Engineer: Our target is a RelE/ParE family toxin from an Actinomycetes type II toxin-antitoxin system. The site spans strands and neighbouring helices, and we have a 65-residue minibinder against it.

Target: MRDYQTVLTAAALRSLRSVPPRVAEPLVAFIFGSLADAPRRRGKPLQRELEGRWSARRGDYRIVYRLDEDTKTMCLLKIDHRADMYRPR

Starting binder: EKEEIKKFKALQKEVVKKQKEKEKKGKKLSIEELLSIAKKYGFGYSSEGSWVIILVLKHILKKLQ

The predicted pose of the binder on its target:
Amino acid sequence: MRDYQTVLTAAALRSLRSVPPRVAEPLVAFIFGSLADAPRRRGKPLQRELEGRWSARRGDYRIVYRLDEDTKTMCLLKIDHRADMYRPR
Amino acid sequence: EKEEIKKFKALQKEVVKKQKEKEKKGKKLSIEELLSIAKKYGFGYSSEGSWVIILVLKHILKKLQ
């Protein structure tokens, strides 16, 4: 079993502030549950300028995270709304 | 980012410890107590943003207890 300790950065916490609270609850439950249980299976590795990061989708949101196998840590970097993927930022 | 990870892990450890102490008395950590601990480790927010850290801490307690 891959028991990853879930850690959130300040940026990830700030991302969650933009999410409606009732949507945020199941999103956080997914992060600490299914995603943390199998982050490599539930997500996809990102490439190029984002190499070393991972992305998983839940509903209208994309969760960006990094995995550290030495410490067994899943570090959440940010949460993006799917519509924001098409806007320049 | 390395220091944020250390602080978050320390926050997690203290919240779990304090919750176990409360459970011996048949109680749970209050929202105010959770926020106080979060501020100690640098995760304090204005009242507008405080619900986020509370949500996160409740899931940590659910998973570890």
């Amino acid at each position: 079993m891959r028991d990853y300790q879930t850690v959130l950065t300040a940026a990830a916490l700030r991302s969650l502030r933009s999410v409606p609270p009732r949507v945020a609850e199941p999103l956080v439950a997914f992060i600490f549950g299914s995603l943390a249980d199998a982050p490599r299976r539930r997500g996809k590795p990102l490439q190029r300028e984002l190499e070393g990061r991972w992305s998983a989708r839940r509903g209208d949101y994309r969760i960006v995270y990094r995995l550290d196998e030495d410490t067994k840590t899943m570090c959440l970097l940010k949460i993006d709304h799917r519509a924001d993927m098409y806007r320049p930022r | 980012e390395k220091e944020e990870i250390k602080k978050f892990k320390a926050l997690q450890k203290e919240v779990v410890k304090k919750q176990k102490e409360k459970e011996k008395k048949g109680k749970k950590l209050s929202i105010e107590e959770l926020l106080s601990i979060a501020k100690k480790y640098g995760f304090g927010y204005s009242s507008e943003g405080s619900w986020v850290i509370i949500l996160v801490l409740k899931h940590i307690l659910k998973k570890l207890q």

Analyst: None of these binders has been made or assayed, so every structure and binding effect is a prediction. The binder's helix 1 lies mainly along the target's strands, and its helix 3 meets the target's helices. Each round mutates the parent sequence, meaning the best design so far.

Engineer: We begin with E4V/W51F. In helix 1, E4 hydrogen-bonds to the backbone of target A10; in helix 3, W51 rests against target R17, P21 and A24. How would the pair change the interaction?

Analyst: It would weaken it greatly, the predictions say, leaving no reliable bound arrangement. Valine's side chain cannot hydrogen-bond and phenylalanine covers less surface than tryptophan, so either could be responsible.

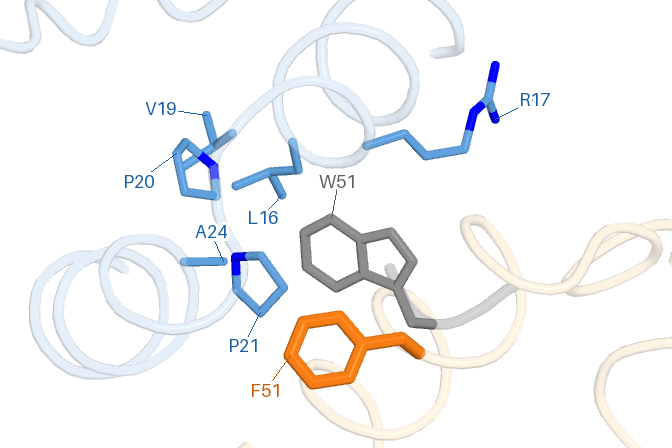
W51F beside target R17, P21 and A24, with the old side chain gray, the new one orange and target residues blue. Throughout, dashed lines are the polar contacts of just the one model drawn; the discussion ignores those that don't recur across predictions.

Engineer: In I5L/F8D/V52A, helix 1 residues I5 and F8 share target V7 and reach C75 and L8 respectively. V52, in helix 3, meets target L13, L16 and R17. Would dropping this variant mean missing a better binder?

Analyst: No, drop it; predicted binding falls sharply, and its placement is uncertain. A charge against nonpolar strand residues is plausibly costly, though the other mutations may contribute.

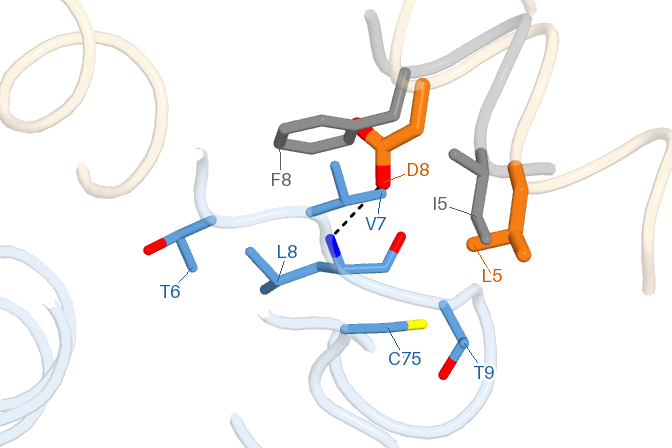
F8D and I5L near target V7, L8 and C75.

Engineer: Next is K9S/L55Y/V56F. K9, in helix 1, lies on target Q5 and V7 and hydrogen-bonds to T73. In helix 3, L55 contacts target A24, E25 and V28, and V56 contacts L8 and F32. In which direction does this push binding?

Analyst: Steeply downward, as modelled, with no dependable complex. Two added aromatic rings may crowd the helix 3 face, and serine may be too short to reach target T73.

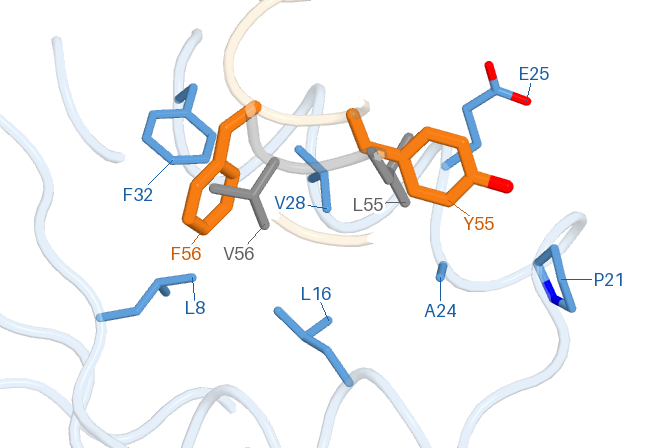
V56F and L55Y among target L8, E25, V28 and F32.

Engineer: K9R/V56H/I60V revisits K9 at target T73 and V56 at target L8 and F32, adding helix 3's I60, which also touches F32. Is it correct that it outperforms the parent sequence?

Analyst: Incorrect; it is expected to underperform badly. No trustworthy contacts emerge, but polar histidine in a greasy patch is one suspect.

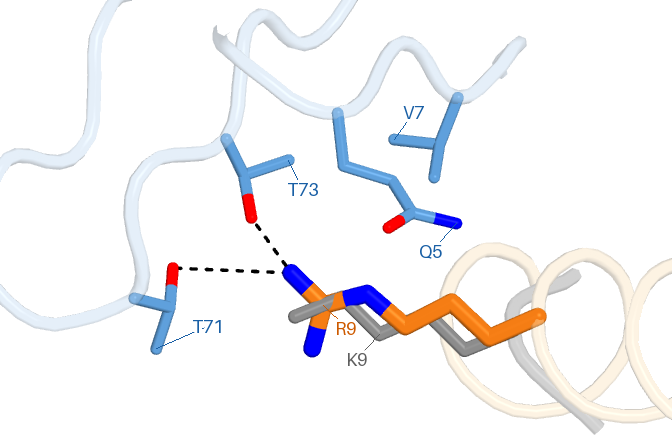
K9R near target Q5, V7 and T73.

Engineer: E4I/K9Y/Y45F replaces the hydrogen-bond partners of target A10 and T73, plus loop residue Y45, which grazes target R17. How would the interaction change?

Analyst: It would be much weaker, by prediction. Yet I4 meets target T9, Y9 keeps lysine's partners, F45 reaches target L13, and binder K63 gains a salt bridge to target D37. Losing the A10 bond may matter, but the contacts don't clearly explain so large a decline.

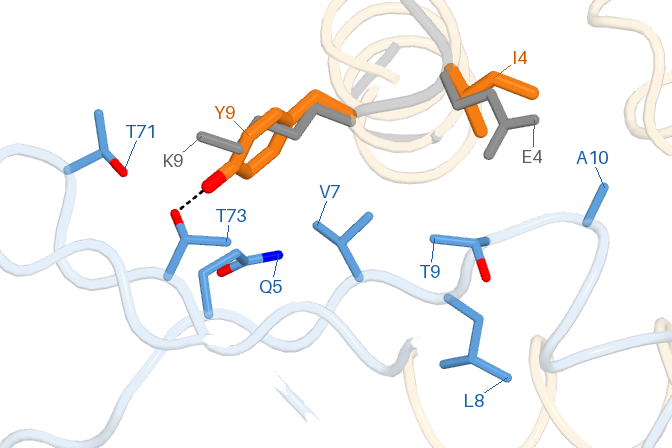
K9Y and E4I alongside target Q5, V7, T9, A10 and T73.

Engineer: Take E1Q/Q12L/W51M. Terminal E1 forms a salt bridge with target R66, helix 1's Q12 hydrogen-bonds to target Q5, and W51 covers target R17, P21 and A24. If I drop it, do I miss a better binder?

Analyst: No, computed binding declines heavily, without a settled placement. Giving up two polar links and a broad ring together is probably too much.

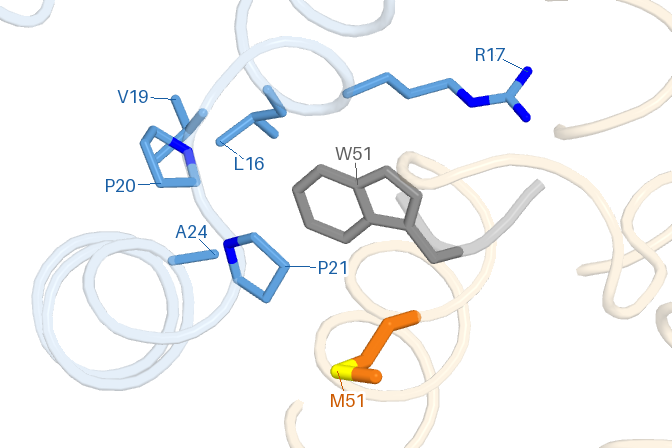
W51M beside target R17, P21 and A24.

Engineer: F8W/V52G changes the ring on target V7 and L8 and the valine on target L13, L16 and R17. Which way does it push binding?

Analyst: Downward, in the prediction. W8 keeps both contacts and adds a hydrogen bond to the backbone of target T6, but G52 only brushes target L16. Lost packing and glycine's flexibility may outweigh the new bond.

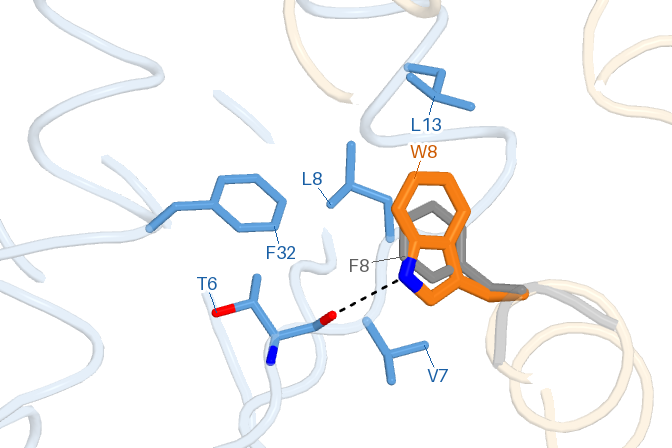
F8W near target T6, V7 and L8.

Engineer: In F43M/H59N, loop residue F43 touches target L13, and helix 3's H59 touches target V28, A29 and F32. Is it correct that this variant outperforms the parent sequence?

Analyst: Correct; it is predicted to bind better and becomes the parent sequence. N59 retains target V28 and F32, while M43 has no steady contact and binder I53 eases off target L13. Binder Q12 now packs against target Q5, and K63 forms a salt bridge with target D37. A smaller residue at 59 might let helix 3 settle differently, but neither mutation is isolated.

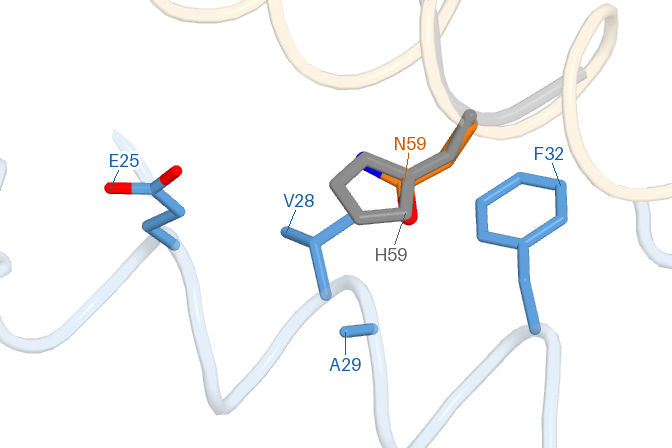
H59N beside target V28, A29 and F32.

Engineer: E4A/F8L/I60L alters E4's bond to target A10, F8's packing on target V7 and L8, and I60's on target F32. How would that change the interaction?

Analyst: It would weaken it severely, as computed, and no convincing complex forms. Removing the backbone hydrogen bond while shrinking residue 8 could loosen helix 1.

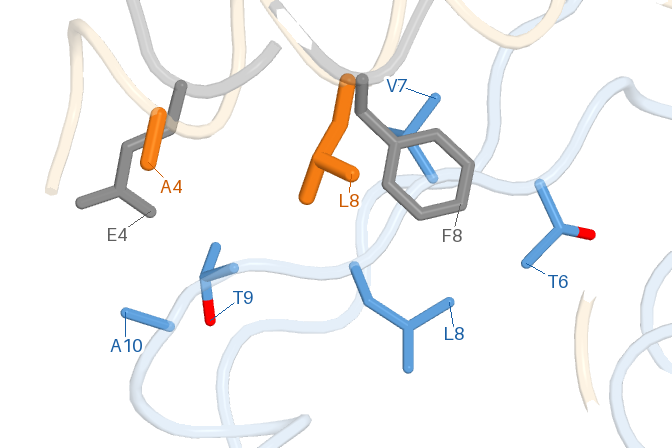
F8L and E4A along target V7, L8 and A10.

Engineer: F8I/S46V/I53G changes F8, on target V7 and L8, and two marginal contacts: loop residue S46 near target R17 and helix 3's I53 near target L13. Would dropping it cost me a better binder?

Analyst: No, expected binding is far poorer, with the placement unresolved. Branched isoleucine may fit the strand badly, and glycine could destabilize helix 3.

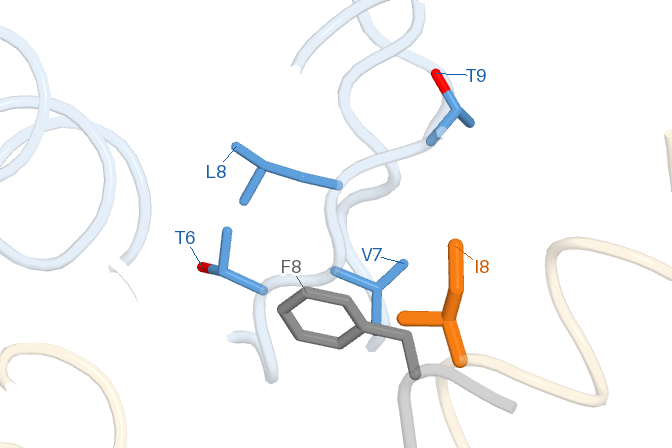
F8I near target V7 and L8.

Engineer: F8L/K9R/Q12D sits wholly in helix 1, where F8 meets target V7 and L8, K9 meets target Q5, V7 and T73, and Q12 bonds to target Q5. Where does it push binding?

Analyst: Far downward, by prediction, leaving the new contacts uncertain. This strand-facing row may be sensitive to side-chain shape, and aspartate cannot donate a hydrogen bond as glutamine can.

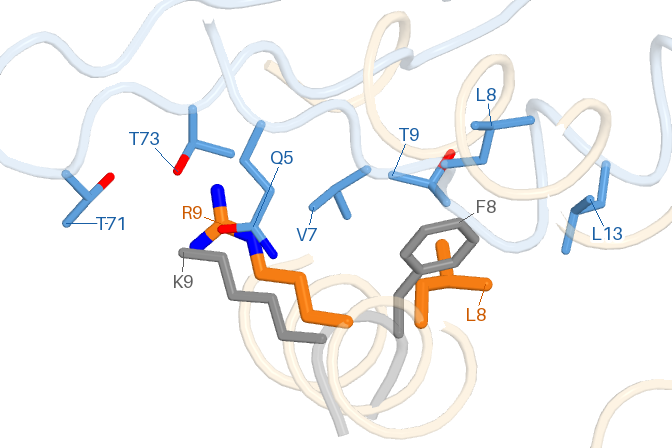
K9R and F8L, laid onto the earlier design's pose, near target Q5, V7, L8 and T73.

Engineer: Consider F8Y/W51F/N59Y. F8 lies on target V7 and L8, W51 on target R17, P21 and A24, and N59 on target V28 and F32. Is it correct to say it beats the parent sequence?

Analyst: Incorrect; it is modelled to do far worse, with no reliable fit. W51F appears in a second losing variant, suggesting the larger ring matters, though either tyrosine could also interfere.

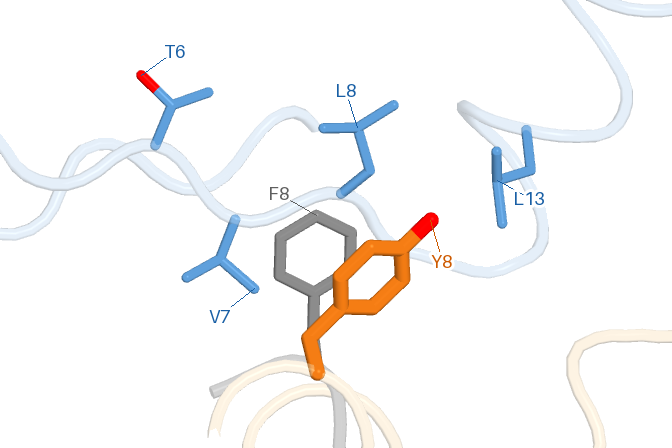
F8Y beside target V7 and L8.

Engineer: E1D/F8M/I60A changes the salt bridge to target R66, the ring on target V7 and L8, and a contact with target F32. How would it affect the interaction?

Analyst: It would strengthen it, according to the prediction, so all three mutations carry forward. D1 has no stable partner, M8 keeps target V7 and L8, and A60 still touches target F32, although Q12 packs less against target Q5. The salt bridge looks dispensable here; flexible methionine or compact alanine may allow an easier fit.

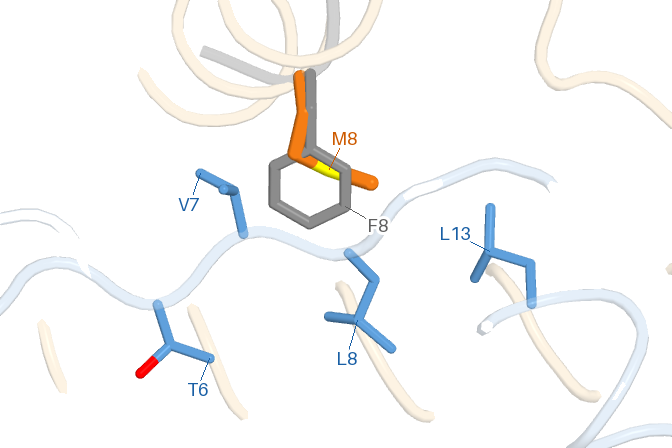
F8M beside target V7 and L8.

Engineer: E4Q/I5L alters E4, bonded to the backbone of target A10, and I5, resting on target V7 and C75. I'm tempted to drop it. Would I miss a better binder?

Analyst: No, predicted binding drops greatly. L5 keeps both partners, but Q4 only skims target T9 and A10. Glutamate's charged group may be the better acceptor for a backbone NH, though leucine's different shape could also count.

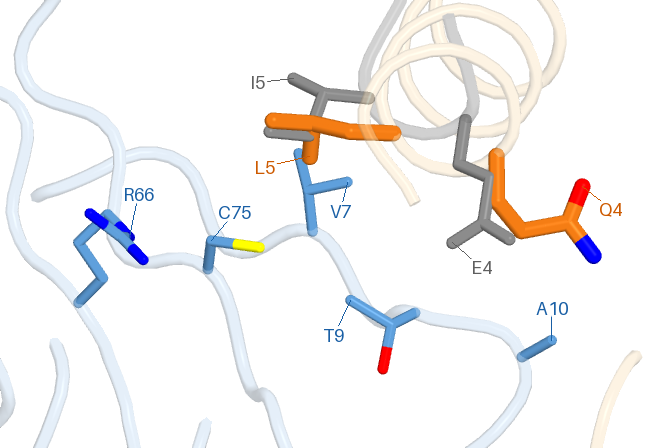
I5L and E4Q near target V7, T9, A10 and C75.

Engineer: In K9Q/L55Y/V56I, K9 currently touches target Q5 and bonds to T73, L55 covers target A24, E25 and V28, and V56 covers target L8 and F32. In which direction does binding move?

Analyst: Sharply downward, as computed. Q9 loses the hydrogen bond, Y55 loses target A24, and I56 keeps valine's partners. Binder E4 gains packing on target A10, while V52 slips off target L13. Glutamine may lack reach, and extra bulk may displace helix 3.

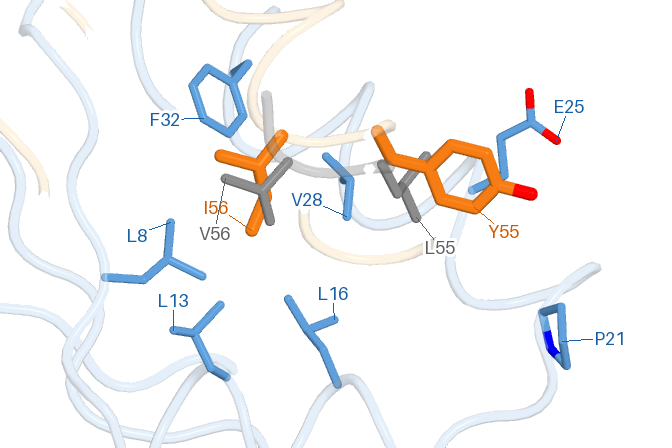
V56I and L55Y among target L8, E25, V28 and F32.

Engineer: For M43Y/Y45R/K63R, loop residue M43 has no steady partner, Y45 grazes target L13 and R17, and helix 3's K63 pairs with target D37. Is it correct that this outperforms the parent sequence?

Analyst: Correct; predicted binding improves, and the mutations are kept. Y43 rests on target L13, R45 has no lasting contact, and binder M8 loses target L8. R63 keeps the salt bridge, lies against target F32 and A36, and hydrogen-bonds to F32's backbone. Arginine's broad charged group and the restored ring at 43 could both contribute.

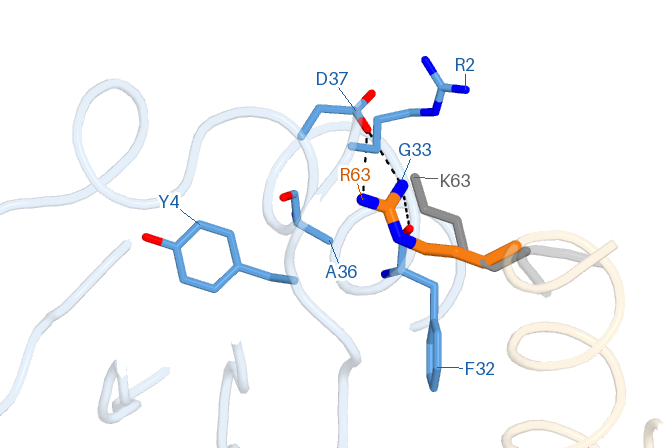
K63R beside target F32, A36 and D37.

Engineer: Which design comes out best overall?

Analyst: The one carrying E1D/F8M/F43Y/Y45R/H59N/I60A/K63R. It is predicted to bind far better than the start, with a confidently modelled interface.

Its sequence: DKEEIKKMKALQKEVVKKQKEKEKKGKKLSIEELLSIAKKYGYGRSSEGSWVIILVLKNALKRLQ

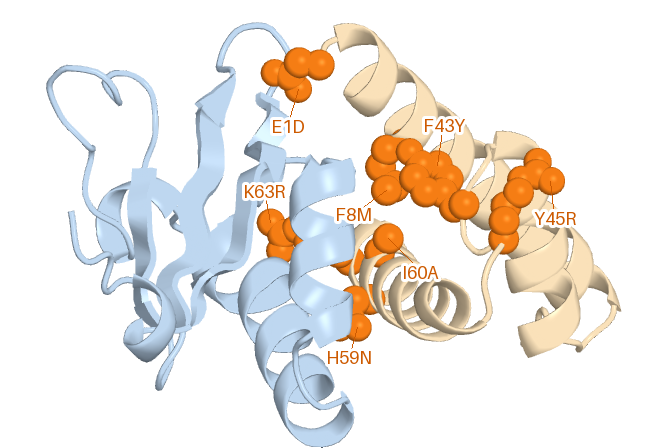
The whole final complex, with the target pale blue, the binder pale orange and side chains that differ from the start as orange spheres.

Engineer: So what does this target want from a binder?

Analyst: Along the strands, the predictions favor glutamate at binder position 4 for the backbone of target A10, nonpolar I5 and M8 over target V7, and K9 and Q12 for hydrogen bonds to target T73 and Q5.

Against the helices, they favor broad W51 on target P21 and A24, followed by aliphatic V52, L55 and V56. Small N59 and A60 suit target F32, R63 reaches target D37, and a ring at loop position 43 covers target L13.

They disfavor replacing E4 or K9, putting a charge at 8, shrinking 51 or 52, and enlarging 55 or 56. Because the mutations always come in groups, each single-position preference remains an inference.